Substitutions in a nanobody against the MGS-like domain of carbamoyl phosphate synthase

The target was the MGS-like domain of the carbamoyl phosphate synthase large chain from Limosilactobacillus reuteri subsp. reuteri.

Target sequence: IQVPNDGKILFTIENGDEKEVLPLAKRFAQIGYQVFTTPQTASHFKDNGIHIHQEISNIDELNCLLKAGQIDLVINTMRHDYEQDSLGFQIRQSTIAQNVPLMTSLDTVNALLRVKEDQSLEAITIK

Starting nanobody, numbered sequentially along the chain: QVQLQESGGGLVQAGGSLRLSCAASGNVDNIFIMGWYRQAPGKERELVASINYSGSTIYADSVKGRFTISRDNAKNTVYLQMNSLKPEDTAVYYCAAVGAIYSESTGYRPVKRLYWGQGTQVTVSS

The predicted pose of the binder on its target:
Amino acid sequence: IQVPNDGKILFTIENGDEKEVLPLAKRFAQIGYQVFTTPQTASHFKDNGIHIHQEISNIDELNCLLKAGQIDLVINTMRHDYEQDSLGFQIRQSTIAQNVPLMTSLDTVNALLRVKEDQSLEAITIK
Amino acid sequence: QVQLQESGGGLVQAGGSLRLSCAASGNVDNIFIMGWYRQAPGKERELVASINYSGSTIYADSVKGRFTISRDNAKNTVYLQMNSLKPEDTAVYYCAAVGAIYSESTGYRPVKRLYWGQGTQVTVSS
């Protein structure tokens, strides 16, 4: 599964994870990614100066975006093993059903970010 | 906009060392690459070293092993430690930065901008 070097990333973050995720989200935005969020995640990001391209209001809106290929990666830290009808579970199921990359580990997210930062360094010619 | 201020240039004997600094100010939140270029008299400006936010670097072949680039992300400052200096390192050294600009006028799409400092003279005498 390929993640483009710039693109659209949906952040769906469990309360309490914002300290770890905010620096990562800011760095993705710095290298050219557009940030999408759910309303819960949006409040955390806005308070910390991260520009949000679009706030996704409900799961139906998300499904439309996923089916249209408008989300390139979903980063989801909401726990999935507690409730089958939870928002986190629905987001994961919809993302998988549309073959959009899904990451639930911040260690994996950090590793991807470093690769994309290195690719940006190689691709940009400073003359 | 972004302003870059270099410091640390000067005159040094061959084999000596200098450390250049460059502080970025203004709209620095969107800077993701910083680096150093140099221009000797009669030559084109050339890359010396660059560094991204995570610390990965690129060096010109002519300076590998002698020069070290580093950055302090909290201060938006990049450093160039220049060791084992040679007369051919004599040049004006320019700080450079790449930032992503997005606003209503760009349709909130990132547009990359290259910024230059005013330059600092490094002279290596034999």

All structures and binding outcomes here were computed, with no affinity measurements behind them.

1. The first variant combined I33R in CDR1 with S56Y in CDR2. In the starting design, the initial reference, I33 lay against target L121 and I124, and S56 hydrogen-bonded to target D118. Predicted affinity fell. No reliable pose emerged, but a charge on a hydrophobic patch and a ring replacing a small hydrogen-bonding group were both plausible liabilities.

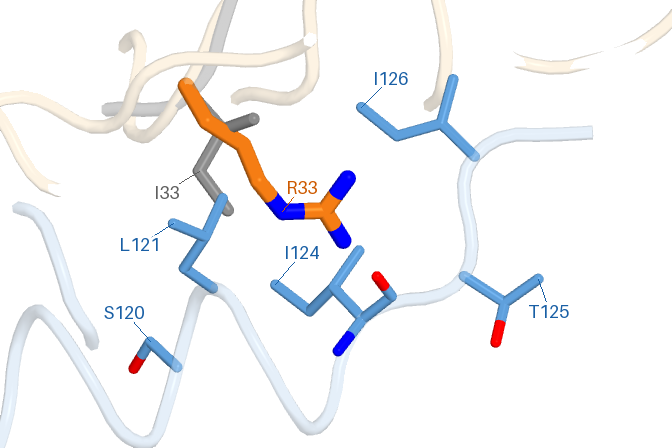
I33R overlaid on the reference pose near target L121 and I124, with the old side chain gray, the new one orange and target residues blue. Here and below, any dashes link polar atoms that lie close in one sampled model; only those that persist from model to model count as bonds in the text.

2. Y102M replaced a CDR3 tyrosine that rested on target H51. The modelled interface deteriorated. The nanobody could not be placed with confidence; perhaps the loop, as it then stood, depended on that ring contact.

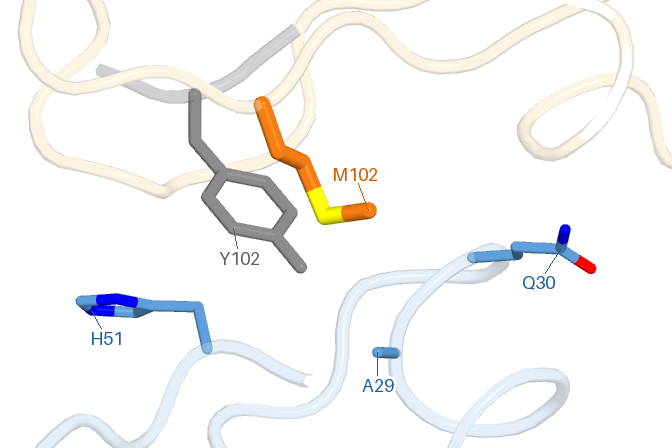
Y102M beside target A29, Q30 and H51.

3. In CDR2, S54D changed a serine that hydrogen-bonded to target E117. Predicted affinity fell sharply. There was no trustworthy pose to inspect, but a carboxylate would probably be repelled by target E117 and D118, and could not donate the hydroxyl's hydrogen bond.

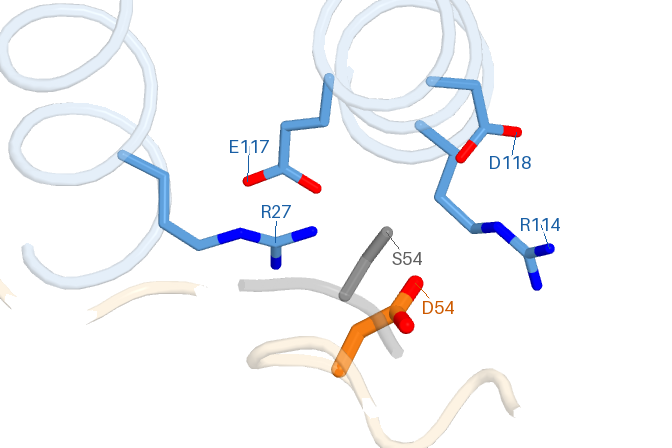
S54D among target R27, R114, E117 and D118.

4. I33L exchanged the CDR1 isoleucine on target L121 and I124 for its isomer. This was predicted to destabilize the complex severely, and the binding geometry was uncertain. Since hydrophobicity hardly changed, the site may have needed isoleucine's β-branched shape.

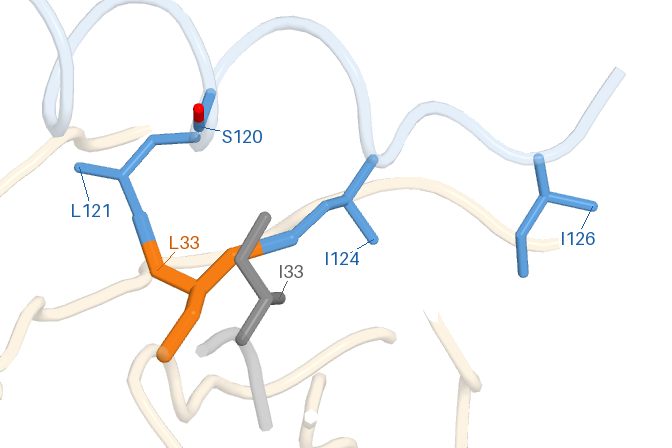
I33L near target L121, I124 and I126.

5. D29M in CDR1 came with P110V in CDR3. D29 had a salt bridge to target K26 and a backbone hydrogen bond to target Q30, while P110 sat against target G32. The modelled interface deteriorated, leaving no dependable pose. Losing either the charge pair or proline's rigidity could have been responsible.

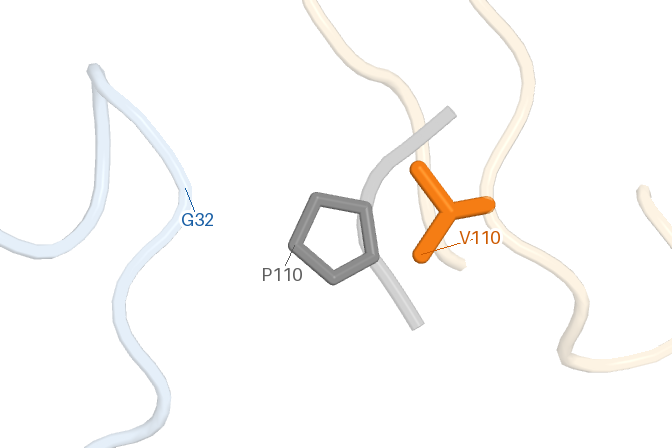
P110V overlaid on the reference pose beside target G32.

6. S50G and T57V altered two CDR2 residues that only grazed target L121. Predicted affinity was essentially unchanged, and the reference stayed. Both new residues remained marginal, while framework L47 gained contact with target I124 and framework Y37 lost its packing against target I126, possibly an even trade.

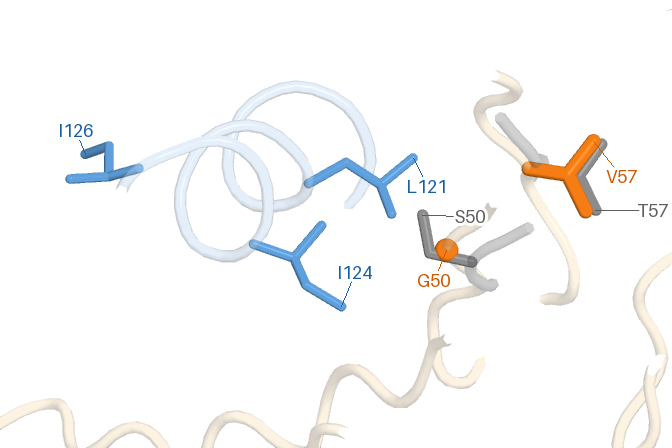
S50G and T57V with target L121, I124 and I126.

7. Y108G removed a CDR3 ring that leaned on target H51. Predicted affinity rose markedly, and this variant became the reference. G108 itself made little contact, but the backbone of neighbouring G107 now hydrogen-bonded to target Q34 and H53, and framework L47 reached target K127. Less bulk and more torsional freedom probably let the main chain approach the target strand carrying Q34.

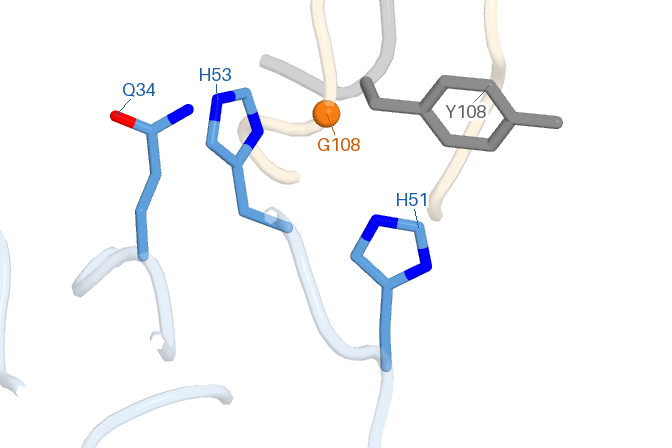
Y108G near target Q34, H51 and H53.

8. D29H was paired with R109H in CDR3. In this reference, D29 made only its backbone hydrogen bond to target Q30. R109 hydrogen-bonded to target Q34 and the backbone of target D6 and G32, despite lying near the target's positive K8. The pair was predicted to destabilize the complex. H29 kept the backbone bond and touched target K26, but H109 merely packed against Q34, and the binder's G107 bond to Q34 and L47 contact with K127 disappeared. Histidine was probably too short to reproduce arginine's network, though neither substitution was tested alone.

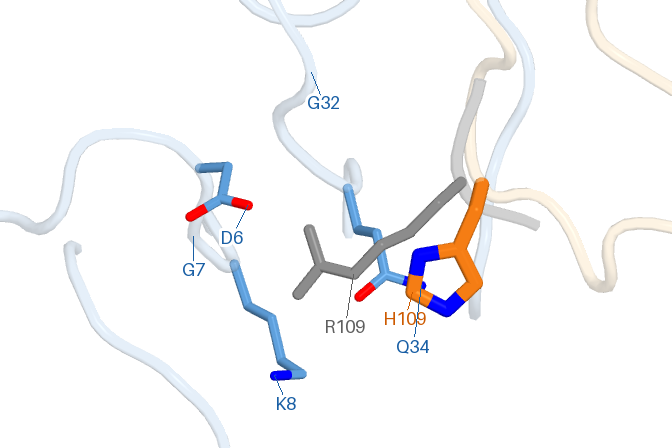
R109H with target D6, K8, G32 and Q34.

9. A100T enlarged a CDR3 alanine in contact with target Q30. The modelled interface improved, and the substitution joined Y108G in the reference. Threonine kept the packing and added a hydrogen bond to the Q30 backbone, the likely source of the gain. Nearby, binder D29 packed against target K26 and binder Y102 bonded to the target Y33 backbone. Binder G107 lost its bond to target Q34, and R109 drew away from target D6 and K8.

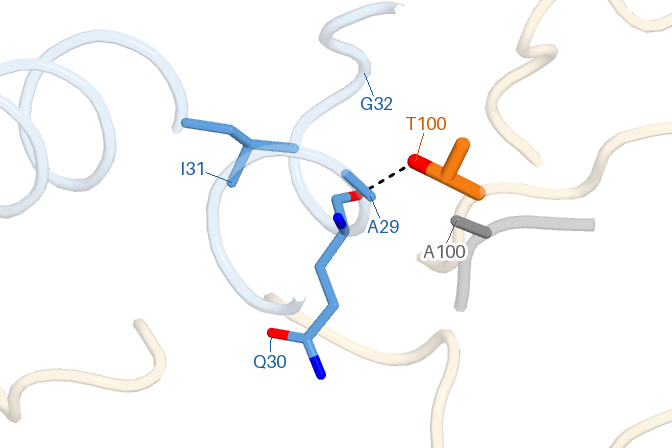
A100T beside target A29, Q30, I31 and G32.

10. D29K and I33S changed the CDR1 residues that formed a salt bridge with target K26 and covered target L121 and I124, respectively. Predicted affinity fell steeply. No convincing pose was found, but lysine would be expected to repel K26, and serine would leave the hydrophobic patch poorly filled.

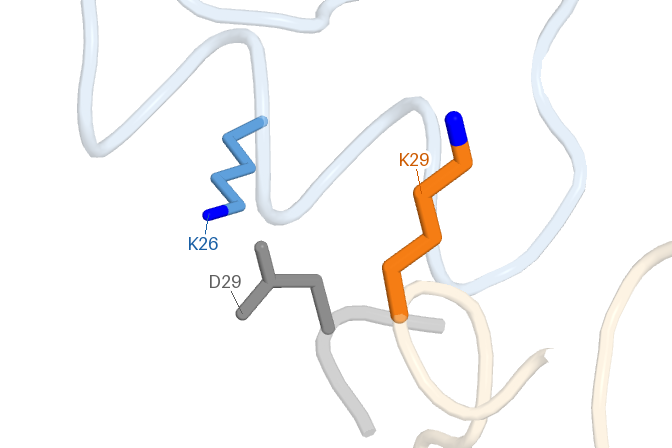
D29K next to target K26.

11. Y102M returned, now alongside T100 and G108. Here the tyrosine touched target H51 and hydrogen-bonded to the backbone of target A29 and Y33. Predicted affinity held about level, so the reference was retained. Methionine lay against target A29, Q34 and H51, and the binder's G108 backbone bonded to Q34. These contacts apparently offset the lost bonds, a compensation the starting loop may not have allowed.

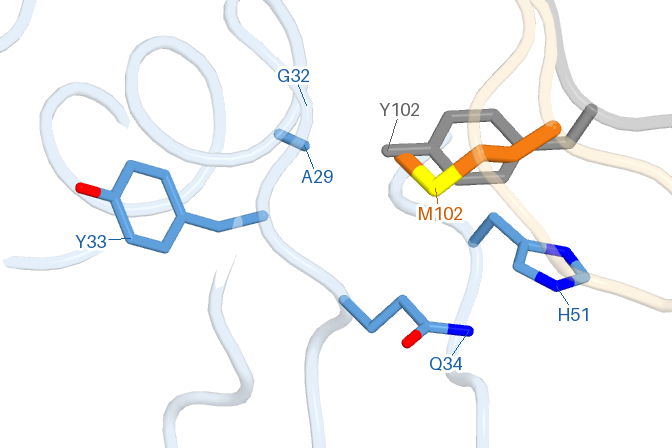
Y102M among target A29, Y33, Q34 and H51.

12. Y53R replaced the CDR2 tyrosine lying against target R27. The modelled interface deteriorated badly. The new arginine contacted target Q30 instead, and binder D29, L47 and I58 lost packing with target K26, K127 and T125, respectively. A ring can lie favorably along an arginine, whereas a second positive charge probably pushed away and shifted the binder.

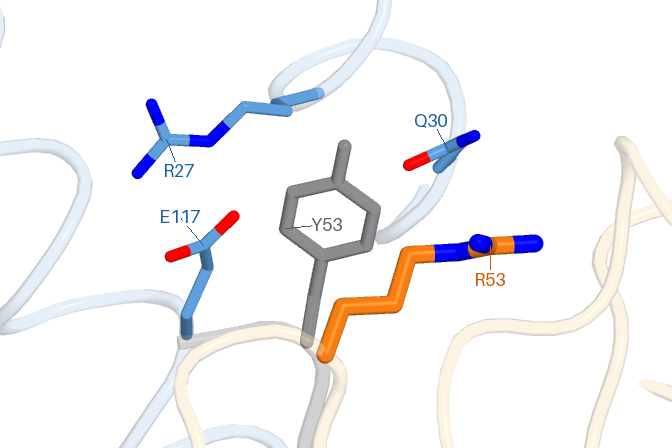
Y53R with target R27, Q30 and E117.

13. I58T altered a CDR2 isoleucine nestled among target L121, E122, T125 and K127. A large fall in predicted affinity followed. Threonine only brushed L121, and framework L47 lost K127, suggesting that the smaller, more polar side chain could not hold the target's C-terminal segment in place.

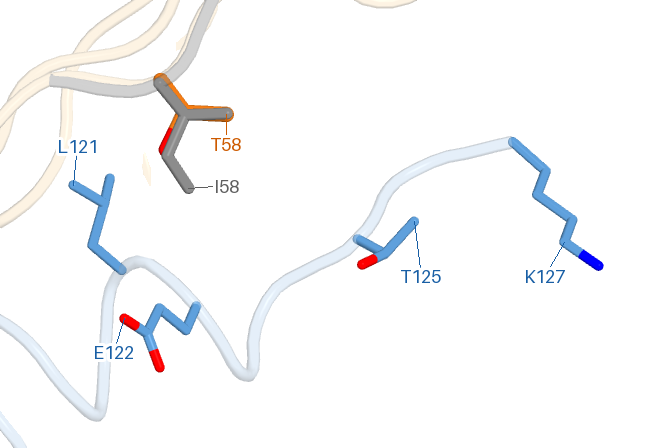
I58T among target L121, E122, T125 and K127.

14. D29N and S50G changed the salt-bridge partner of target K26 and a serine that by now hydrogen-bonded to target T125. Together they were predicted to destabilize the complex. N29 kept only the backbone bond to target Q30, G50 scarcely reached the target, and binder L47, I58 and K112 each lost some packing. Either missing polar interaction could have mattered; when S50G was tolerated in variant 6, the serine had no bond to lose.

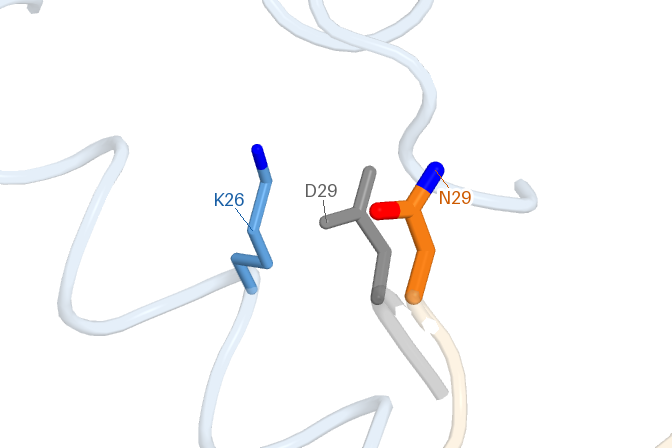
D29N beside target K26.

15. I58F was combined with K112R in CDR3. I58 contacted target L121, E122, T125 and K127, while K112 lay on target I124 and bonded to the target I31 backbone. The modelled interface deteriorated greatly. F58 found no lasting contact, and R112 kept the bond but moved onto target A123. Binder F32 likewise slid from I124 to target S120 and A123, and D29 lost its salt bridge. Extra bulk at either position may have displaced the binder along the helix.

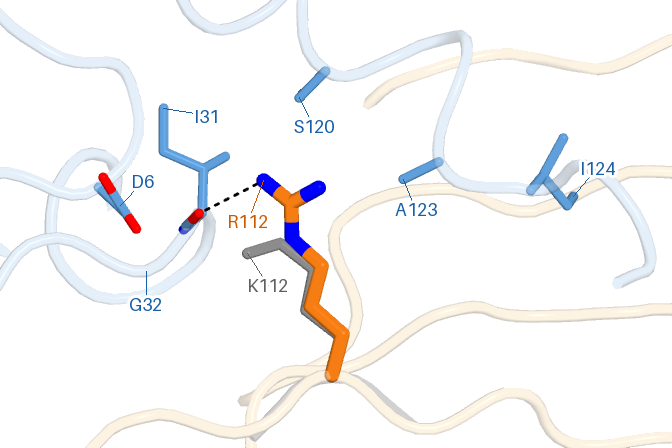
K112R near target I31, A123 and I124.

16. F32N in CDR1 was tried with Y102M. F32 rested against target Q30, I31 and I124; Y102 touched target H51 and bonded to the backbone of target A29 and Y33. Predicted affinity rose, and both substitutions entered the reference. N32 hydrogen-bonded to target Q30 and E117 while still touching target I31, and M102 contacted target A29, Y33, Q34 and H51. The backbones of binder I31 and G108 gained bonds to target Q30 and Q34, respectively. Because Y102M alone had been neutral against the same reference, the gain probably came from asparagine bridging polar groups on two helices.

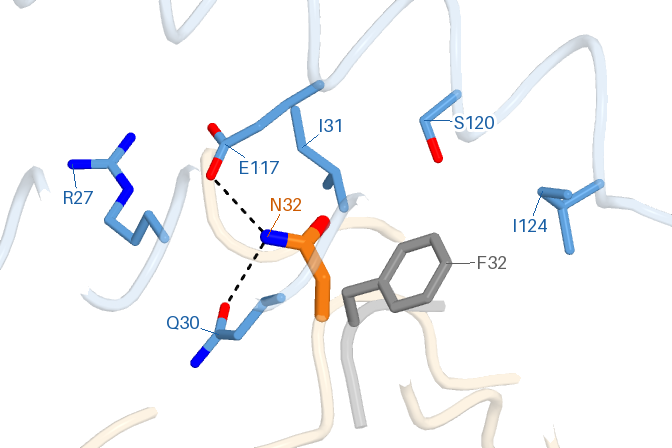
F32N among target Q30, I31, E117 and I124.

17. Y53H and G108Y changed the ring on target R27 and the glycine whose backbone bonded to target Q34. The variant was predicted to destabilize the complex. The histidine still met R27, but Y108 traded the backbone bond for its old contact with target H51. Binder M102 lost target Y33 and Q34, and binder I31 lost its bond to target Q30. Given variant 7, the restored tyrosine was the likelier cause, although histidine may have contributed.

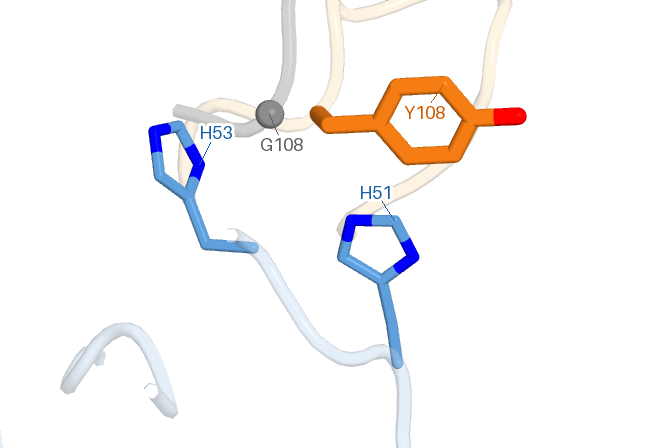
G108Y beside target H51 and H53.

18. L114I changed a CDR3 residue with no persistent target contact. The modelled interface was about as good as before, and the reference stood. Isoleucine did not engage the target either, which presumably explained the indifference.

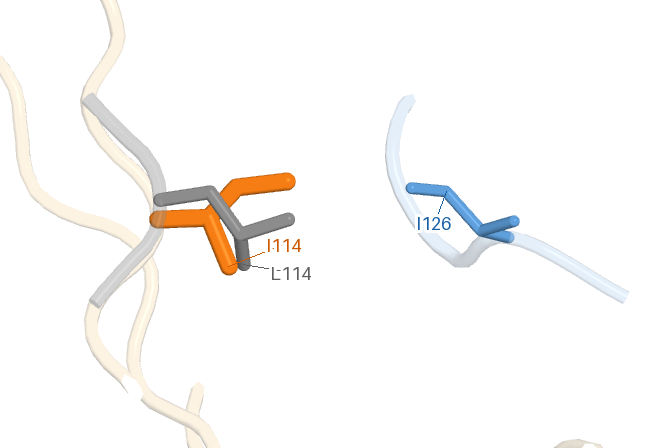
L114I with target I126.

The best design was variant 16, carrying F32N, A100T, Y102M and Y108G. Its interface was modelled with confidence, and its predicted affinity was far above that of the starting nanobody.

Final sequence: QVQLQESGGGLVQAGGSLRLSCAASGNVDNINIMGWYRQAPGKERELVASINYSGSTIYADSVKGRFTISRDNAKNTVYLQMNSLKPEDTAVYYCAAVGTIMSESTGGRPVKRLYWGQGTQVTVSS

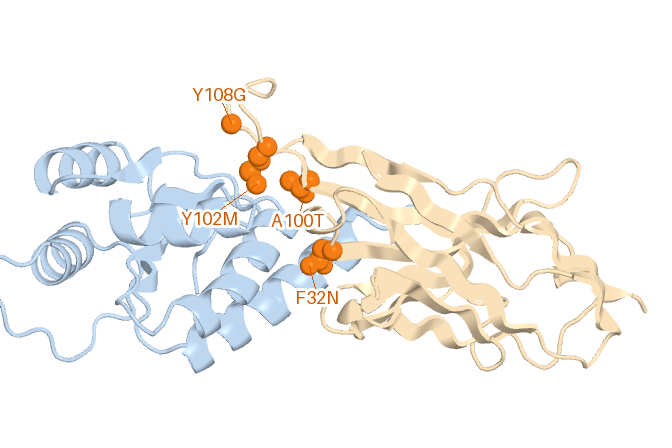
The final complex, with the target pale blue, the binder pale orange and the substituted side chains as orange spheres.

Along the target's C-terminal helix and tail, the predictions favored closely fitted aliphatic side chains: binder I33 on target L121 and I124, and binder I58 on target L121, E122 and T125, supported by binder L47, V98 and K112. The target's acidic E117 and D118 suited small, neutral hydrogen-bond donors, supplied by binder N32, N52, S54 and S56. Its basic K26 and R27 were best met by aspartate at binder position 29 and tyrosine at 53.

Around target Q30 to Q34, the predictions favored main-chain hydrogen bonding, with threonine at binder position 100 and glycine at 108, and probably arginine at 109. Position 102 accepted tyrosine or methionine once T100 and G108 were present. The models argued against placing like charges opposite each other, as with aspartate at 54 or arginine at 53, against reshaping either isoleucine at 33 or 58, even conservatively, and against a bulky ring at 108.